# Editing a minibinder against an F420-dependent oxidoreductase

The target is a TIGR03560 family F420-dependent LLM class oxidoreductase from a Deltaproteobacteria bacterium.

Target sequence: MPAPALRFGIQTPQEGVSYEAIAAHWSEADALGFDSVWLDDHFYPIVRPHAEPQMEGWTLLAALARETRRIGIGILVSCNSYRSPALVAKMAATVDVLSGGRLIHGMGAGWHQGEYEGYGYDFPSVGERLRQLDEALRVQRLLWTEERSSFEGRYYRLREAICNPKPVQRPHPPILIGGGGERVLLRLVARHANVWNNGGTVGEFRQKLDVLRRHCEAEGRAYAAIEKSWFGSVILDADADRAAKRLERTAAAWGTTPAEMAGRALAGTPEQVVERVREYVAVGVTSFIGMFGRVDDLRSTRLFAERVLPAFR

Starting binder sequence: MDDIELEFNKLLRQINELAEQGDYEGIKKVMRKIFKLLLKNDGDMSQPIMFQLMQEAEDILEEMEE

This is the structural model for those sequences.
């Protein structure tokens, strides 16, 4: 194949919304031909008051697995600190079975000190959390691939553990790692990931992809084996004036220029978004996971499917 | 590393307090500080955190302008 197929996904909000609203959006994305849909992993809304509801991500994902038929599903990303890695391997295998082999296993080191404190977790250094993530992924691969597993690590231990059923996907569900730390996180991407997900400008991706190549060489891993995935806002409108006004409003709200914001988003008319996607593809990005706004408003999702997806199919 | 993460979490607690008070202009000011902090310090957590904040912030900013 001269060019790799591009993949497009959606992360939907969970704060303050009903199950039915999320399920409807996921079902629509499935029917419209998107490649993946995603939850986050937080106990609280990040900005809205903590008293507002946010359903637990893995439980919610299991229910949503049964609401969809074709589309890949996952958590972008599961916080390693919140659950035993062995339990997560078991939950992931279960979701992969329930979905008929559609789980994409997204993992990260965590960052939300308020959630850790609220739920009674220690909040160790980012370096410590990254070392824990490394061991966690090794534990999970063992449980998915071995009939019986033993492991003795600094943080985690298995003693003749059996994880059945195994995932449907072989050798296991694709592992996605999210984040951009160049020394340690990108090394873990090179070591463990089928997908690397991060945000940023085209220039920032070019620079970090060079770093990832060096880690792949050091780890003995083929750079091409890792899908490079972008994450960010989709600021899409069919009308050029409204698209420009939305971009200006967003940039002003963040205290930056429209040009700076446009470099970090898929913003504009469908034609402008198609061109932005091509710019990322030119540096090696082949996956795009977007945030399309309010979960109960399907207009941007439908417009993207109608006017952007066909350019890459 | 720990200093940037500690500063980010301090600012996030301020946002949470302002949200309980319904002080949306205050939230906007603190979010601009977070945006600058994370852009200037392109570390392990900056990009995923920033995009999740942007999603929730856009909802709030739309409410303020309605």
């Amino acid at each position: 194949m001269p060019a790799p197929a591009l993949r497009f996904g959606i992360q939907t909000p969970q704060e303050g919304v009903s199950y039915e609203a999320i399920a409807a959006h996921w079902s629509e994305a499935d029917a419209l031909g998107f490649d993946s849909v995603w939850l986050d992993d937080h106990f609280y809304p990040i900005v809205r008051p903590h008293a507002e509801p946010q359903m637990e991500g893995w439980t919610l994902l299991a229910a949503l697995a049964r609401e969809t038929r074709r589309i890949g599903i996952g958590i972008l990303v599961s916080c390693n600190s919140y659950r035993s890695p062995a339990l997560v391997a078991k939950m992931a295998a279960t979701v992969d079975v329930l979905s008929g082999g559609r789980l994409i296993h997204g993992m990260g080191a965590g960052w939300h000190q308020g959630e850790y404190e609220g739920y009674g977790y220690d909040f160790p250094s980012v370096g410590e959390r990254l070392r824990q993530l490394d061991e966690a992924l090794r534990v999970q691969r063992l449980l998915w691939t071995e009939e019986r597993s033993s492991f003795e690590g600094r943080y985690y231990r298995l003693r003749e553990a059996i994880c059945n059923p195994k995932p449907v996907q072989r050798p296991h569900p694709p592992i996605l790692i999210g984040g951009g730390g160049e020394r340690v996180l990108l090394r873990l991407v090179a070591r463990h990931a089928n997908v690397w997900n991060n945000g940023g400008t085209v220039g920032e991706f070019r620079q970090k992809l060079d770093v990832l190549r060096r880690h792949c060489e050091a780890e003995g891993r083929a750079y091409a084996a890792i899908e490079k995935s972008w994450f960010g806002s989709v600021i899409l409108d069919a009308d050029a004036d409204r698209a420009a006004k939305r971009l200006e409003r967003t940039a002003a709200a963040w205290g930056t220029t429209p040009a700076e914001m446009a470099g970090r988003a898929l913003a504009g008319t469908p034609e402008q978004v198609v061109e932005r996607v091509r710019e990322y593809v030119a540096v090696g990005v082949t996956s795009f996971i977007g945030m399309f706004g309010r979960v109960d408003d399907l207009r941007s999702t439908r417009l993207f499917a109608e006017r952007v997806l066909p350019a890459f199919r | 590393m720990d200093d940037i993460e500690l500063e980010f979490n301090k600012l996030l607690r301020q946002i949470n307090e302002l949200a309980e008070q319904g002080d949306y202009e205050g939230i906007k000011k603190v979010m601009r500080k977070i945006f600058k902090l994370l852009l200037k310090n392109d570390g392990d957590m900056s990009q995923p955190i920033m995009f999740q904040l942007m999603q929730e912030a856009e909802d709030i900013l739309e409410e303020m302008e309605e």

All structures and binding effects described here come from computation, not experiment.

1. The first mutant changes Pro48 to Ile and Phe51 to Tyr in binder helix 3. Pro48 only grazes the target, while Phe51 rests on target Phe231, Gly232 and Met291. Predicted affinity rises over the starting design, and this mutant becomes the reference, the design on which further edits are made. Ile48 packs against target Phe231, and Tyr51 adds a hydrogen bond to the target's Arg264 backbone. Either could explain the gain.

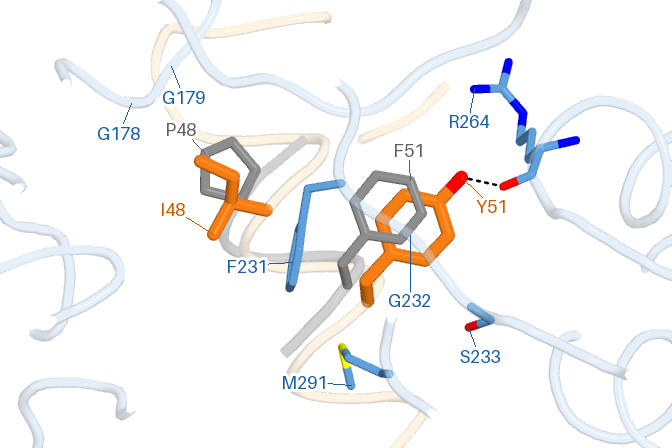
Pro48 to Ile and Phe51 to Tyr, with old side chains gray, new ones orange, and target residues including Phe231, Arg264 and Met291 blue. Each close-up shows one of several predicted models, with close polar atoms joined by dashes; only those that persist from model to model count as bonds in the text.

2. Asn16 to Gln alters a helix 1 residue hydrogen-bonded to target His50, and Asp59 to Leu replaces a helix 3 acid near target Glu15. The pair is predicted to improve binding and joins the reference. Gln16 keeps the bond and reaches the target backbone at Arg48 and His50, while Leu59 lies against target Pro13, Gly293 and Arg294. Longer reach and relief of charge repulsion may both contribute.

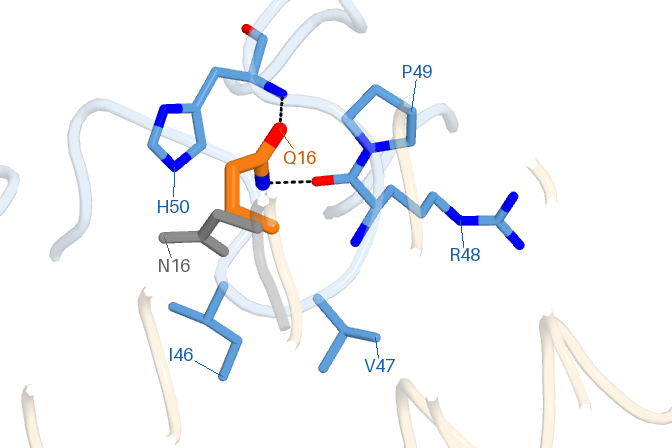
Asn16 to Gln beside target Arg48, Pro49 and His50.

3. Gln16 to Lys changes that contact with the target's His50 loop, and Glu66 to Asp shortens the binder's last residue, which forms a salt bridge with target Arg294. The mutant scores about level with the reference, which stands. Lys16 still bonds to target His50, but Asp66 loses the bridge, suggesting that it is dispensable.

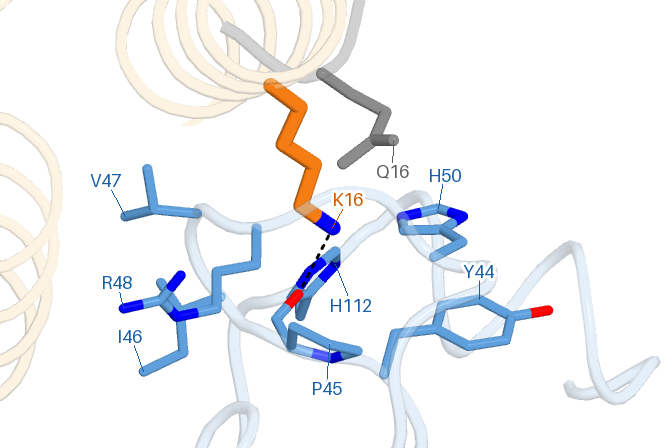
Gln16 to Lys among target Pro45, Ile46, Val47 and His50.

4. Ser46 to Thr changes a loop residue touching target Gly179, and Tyr51 to Asp replaces the ring lying against target Phe231, Gly232, Arg264 and Met291. Predicted affinity falls, so neither edit is kept. Thr46 makes no lasting contact, and Asp51 no longer reaches target Arg264 or Met291. A short, charged side chain probably suits this largely nonpolar patch poorly, though the loop edit may share the blame.

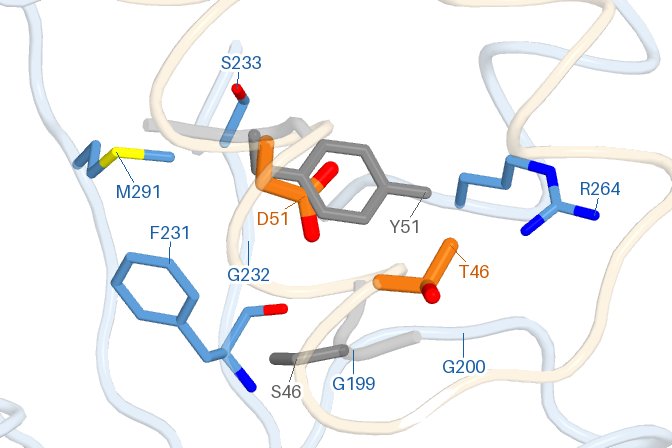
Ser46 to Thr and Tyr51 to Asp, with target Phe231, Arg264 and Met291.

5. Met1 to Ile accompanies Leu53 to Ile in helix 3. Met1 brushes target Val126, and Leu53 sits against target Ile46. The predicted effect is neutral, leaving the reference unchanged. Ile1 has no stable partner, while Ile53 adds target Val47 and Trp111. Contacts lost by binder Ile15 and Gln16 may offset that packing.

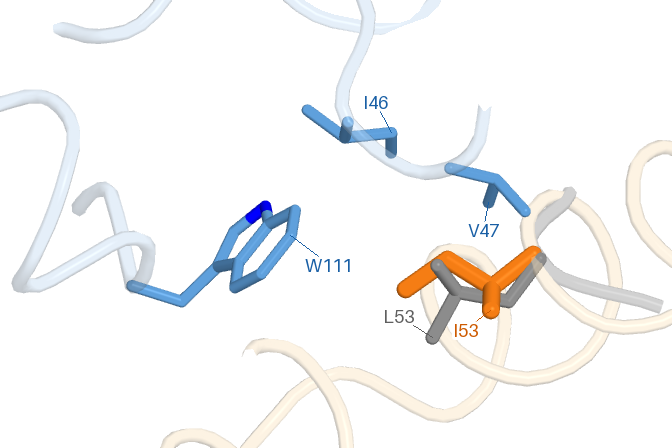
Leu53 to Ile near target Ile46, Val47 and Trp111.

6. Ile60 to Val and Glu65 to Gln both lie in helix 3, where Ile60 touches target Val47 and Arg48 and Glu65 pairs with target Arg249. Predicted affinity holds steady, and the edits are set aside. Val60 retains only the arginine contact, and Gln65 disengages. This salt bridge, too, seems to contribute little.

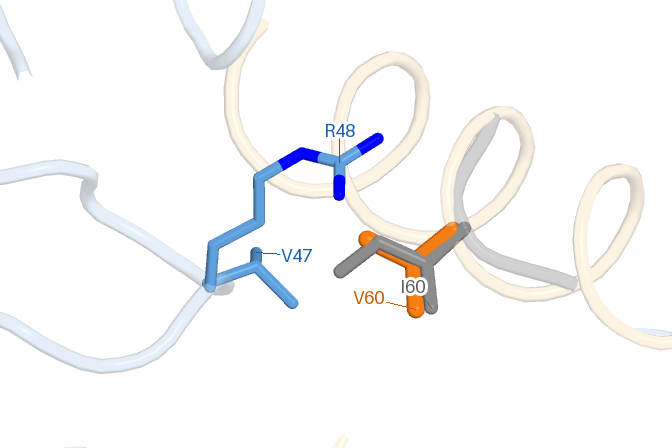
Ile60 to Val beside target Val47 and Arg48.

7. Met31 to Phe enlarges a helix 2 residue resting on target Trp254, and Glu66 to Ile removes the acid paired with target Arg294. These edits are expected to reduce affinity and are dropped. Phe31 meets target Val47 instead of Trp254, and Ile66 finds no steady partner. Since mutant 3 loses the same bridge without evident cost, the rigid ring is the likelier cause.

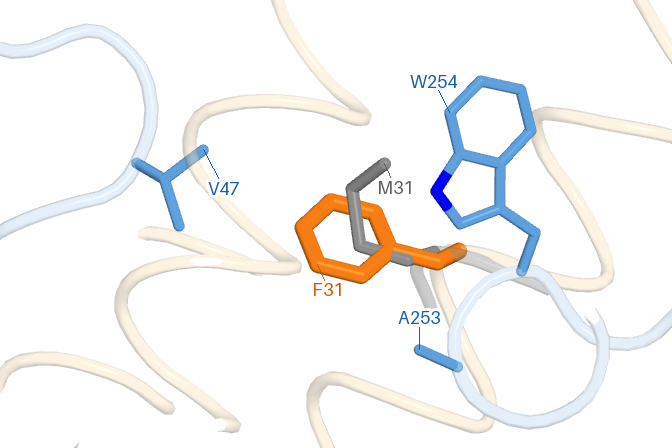
Met31 to Phe with target Val47, Ala253 and Trp254.

8. In helix 3, Ile49 to Trp changes a contact with target Trp111, and Met54 to Lys changes one with target Trp254 and Met261. The mutant scores far below the reference and is discarded. Both new residues keep the same partners, so these contacts do not explain the drop. Crowding by Trp49 or burial of the Lys54 charge is plausible, and hydrogen bonds are also lost at binder Gln16, Arg32 and Gly43.

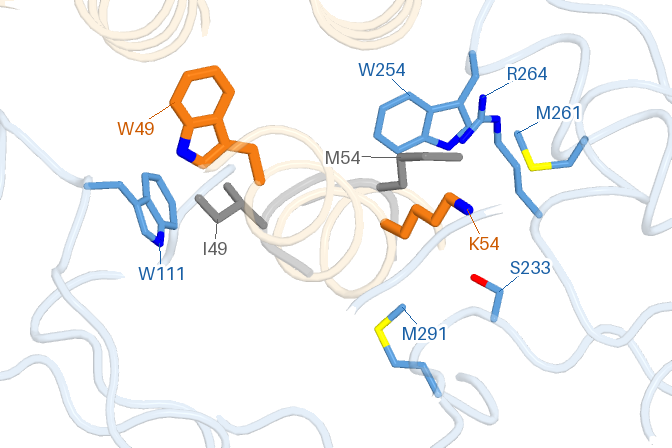
Ile49 to Trp and Met54 to Lys, with target Trp111, Trp254 and Met261.

9. Arg13 to Glu reverses a helix 1 charge that scarcely reaches target Gln113. Gln55 to His alters a helix 3 residue that touches target Met291 and bonds to the target's Gly293 backbone. The predicted effect is positive, making this the reference. Glu13 has no persistent contact, while His55 keeps the hydrogen bond and also packs against that glycine. The ring may fit more snugly, although a contribution from the charge reversal cannot be excluded.

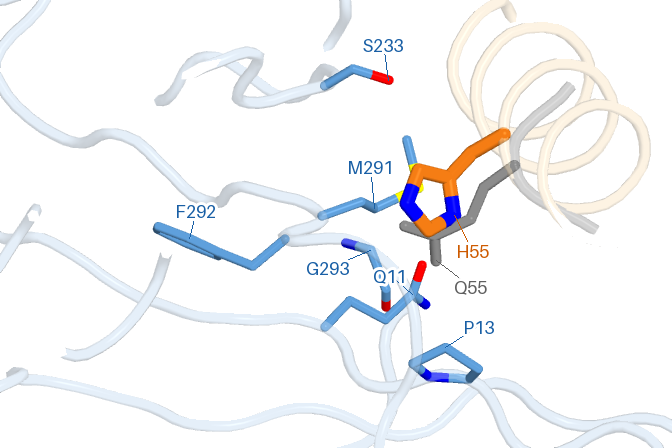
Gln55 to His near target Met291, Phe292 and Gly293.

10. Glu5 to Ile and Asn9 to Phe make helix 1 more hydrophobic. Glu5 touches target Phe123 and pairs with target Arg129, while Asn9 bonds to the target backbone at Trp111 and Gln113. The combination is predicted to impair binding and is not retained. Ile5 makes only glancing contact, and Phe9 lies along target His112, Gln113 and Gly114. The new side chains apparently fail to repay the lost polar interactions.

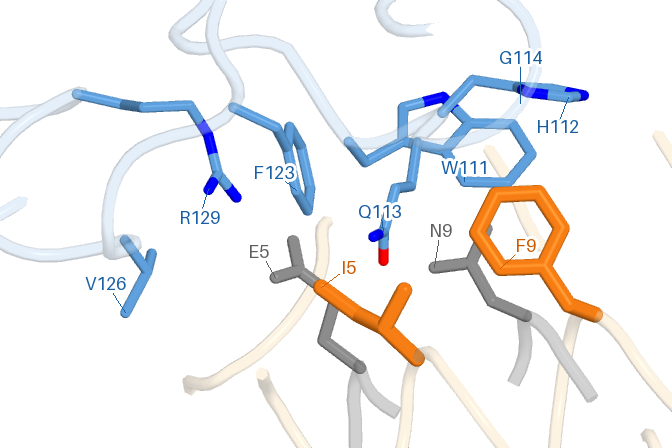
Glu5 to Ile and Asn9 to Phe, with target Trp111, Gln113, Phe123 and Arg129.

11. Phe35 to Tyr modifies a helix 2 ring set against target Trp254, Thr256, Glu260 and Arg264. Gln47 to Pro replaces a residue early in helix 3 that skims target Asn198. Predicted affinity is essentially unchanged, and the reference stays. Tyr35 hydrogen-bonds to target Arg264 and Pro47 settles on target Asn198, but binder Gln52 leaves target Asp40 for other partners, so gains and losses may cancel.

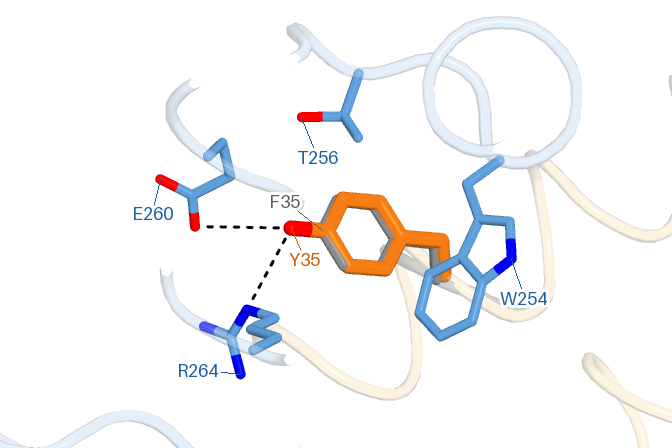
Phe35 to Tyr among target Trp254, Thr256, Glu260 and Arg264.

12. Glu5 to Leu and Asn9 to Val again replace the partners of target Arg129 and the target's Trp111 loop. This mutant scores on a par with the reference and is not adopted. Both new side chains pack against target Trp111, which may compensate for the missing polar bonds. Losing those bonds is therefore unlikely to be the whole explanation for mutant 10.

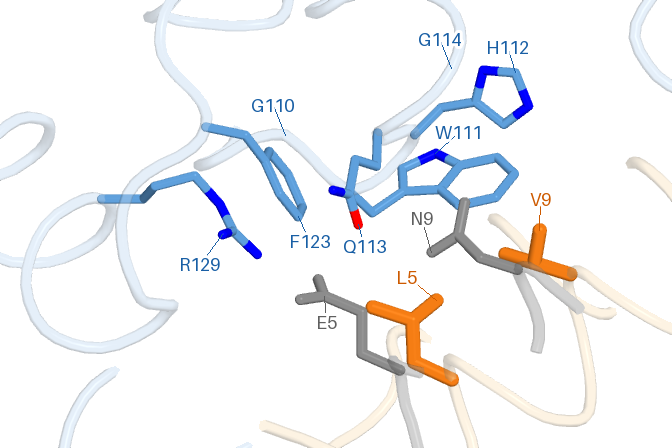
Glu5 to Leu and Asn9 to Val, with target Trp111, Gln113 and Arg129.

13. Ile48 to Val trims a side chain touching target Asn198 and Phe231, and His55 to Ser removes the ring at target Met291 and Gly293. The predicted effect is negative, so the reference remains. Val48 keeps both partners, whereas Ser55 loses the packing and hydrogen bond at target Gly293. This points to position 55, though the edits are not tested separately.

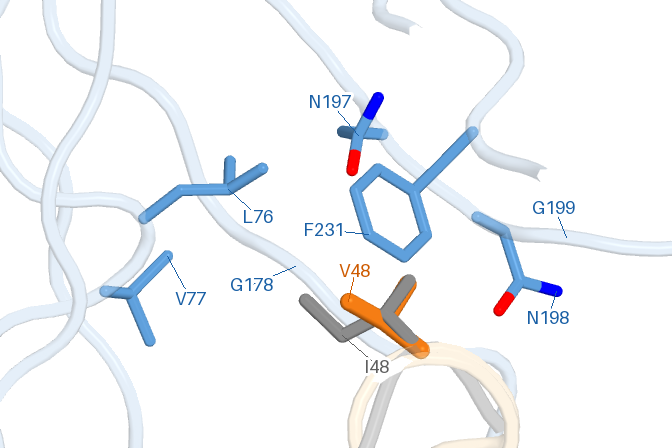
Ile48 to Val beside target Asn198 and Phe231.

14. Asp2 to Asn changes a loop residue on the fringe of target Val126. Gln52 to Arg replaces a helix 3 residue that bonds to target Asp40 and touches target Phe231 and Met291. No appreciable change in affinity is expected, and neither edit is carried forward. Asn2 stays peripheral, while Arg52 forms salt bridges with target Glu15 and Asp40. The cost of stripping water from these charges may offset their attraction.

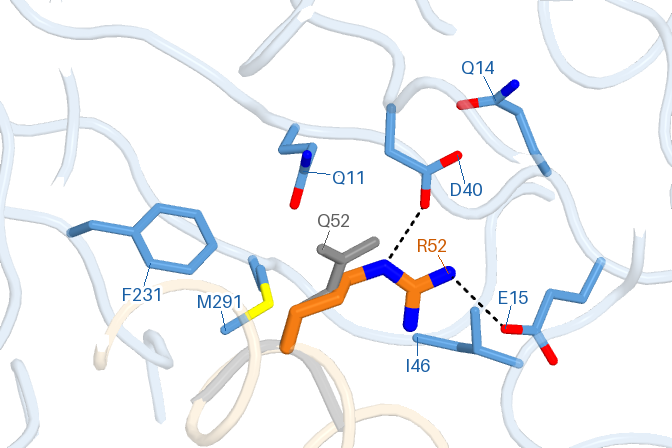
Gln52 to Arg near target Glu15, Asp40 and Phe231.

15. Glu20 to Lys reverses a helix 1 charge against target Pro49, and Leu38 to Ile reshapes a helix 2 residue just within reach of target Trp254 and Arg264. Predicted binding is much the same, and the reference is retained. Lys20 keeps the proline contact, suggesting that charge matters little there, and Ile38 meets target Trp254 without evident benefit.

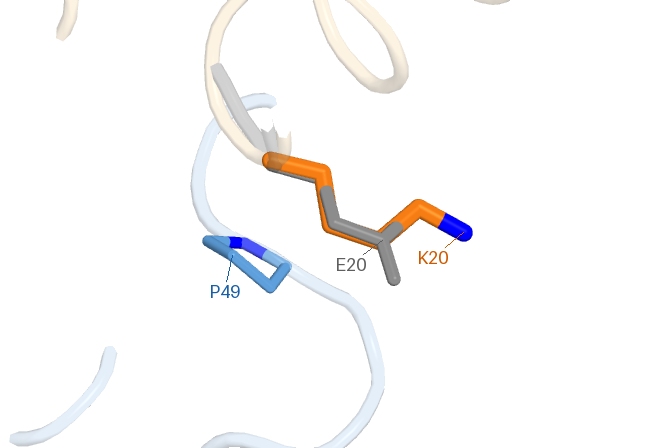
Glu20 to Lys beside target Pro49.

The best design is mutant 9, which scores far above the starting binder and has a confidently predicted interface. It carries Arg13 to Glu, Asn16 to Gln, Pro48 to Ile, Phe51 to Tyr, Gln55 to His and Asp59 to Leu.

Final binder sequence: MDDIELEFNKLLEQIQELAEQGDYEGIKKVMRKIFKLLLKNDGDMSQIIMYQLMHEAELILEEMEE

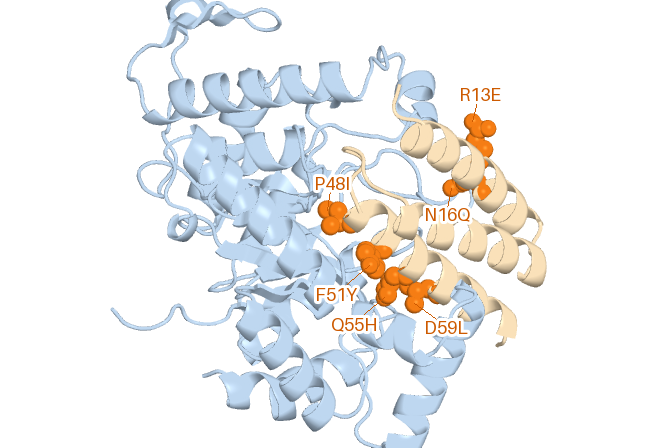
The final complex, with the target pale blue, the binder pale orange and side chains that differ from the start as orange spheres.

The predictions favor an interface centered on binder helix 3, although paired edits leave individual contributions uncertain. They favor Ile48 and Tyr51 against target Phe231, His55 reaching the target's Gly293 backbone, and nonpolar Leu59 in place of an acid near target Glu15. Binder position 16 appears to suit a long polar side chain that bonds to target His50. Moderately sized hydrophobic residues seem best at Ile49, facing target Trp111, and at Met31 and Met54, around target Ala253 and Trp254. Binder positions 5 and 9 accept either the original polar pair or leucine with valine.

The predictions argue against charge at binder positions 51 and 54, bulky rings at 9, 31 and 49, and a very short side chain at 55. They give little reward for salt bridges at position 52 or at the binder's C terminus.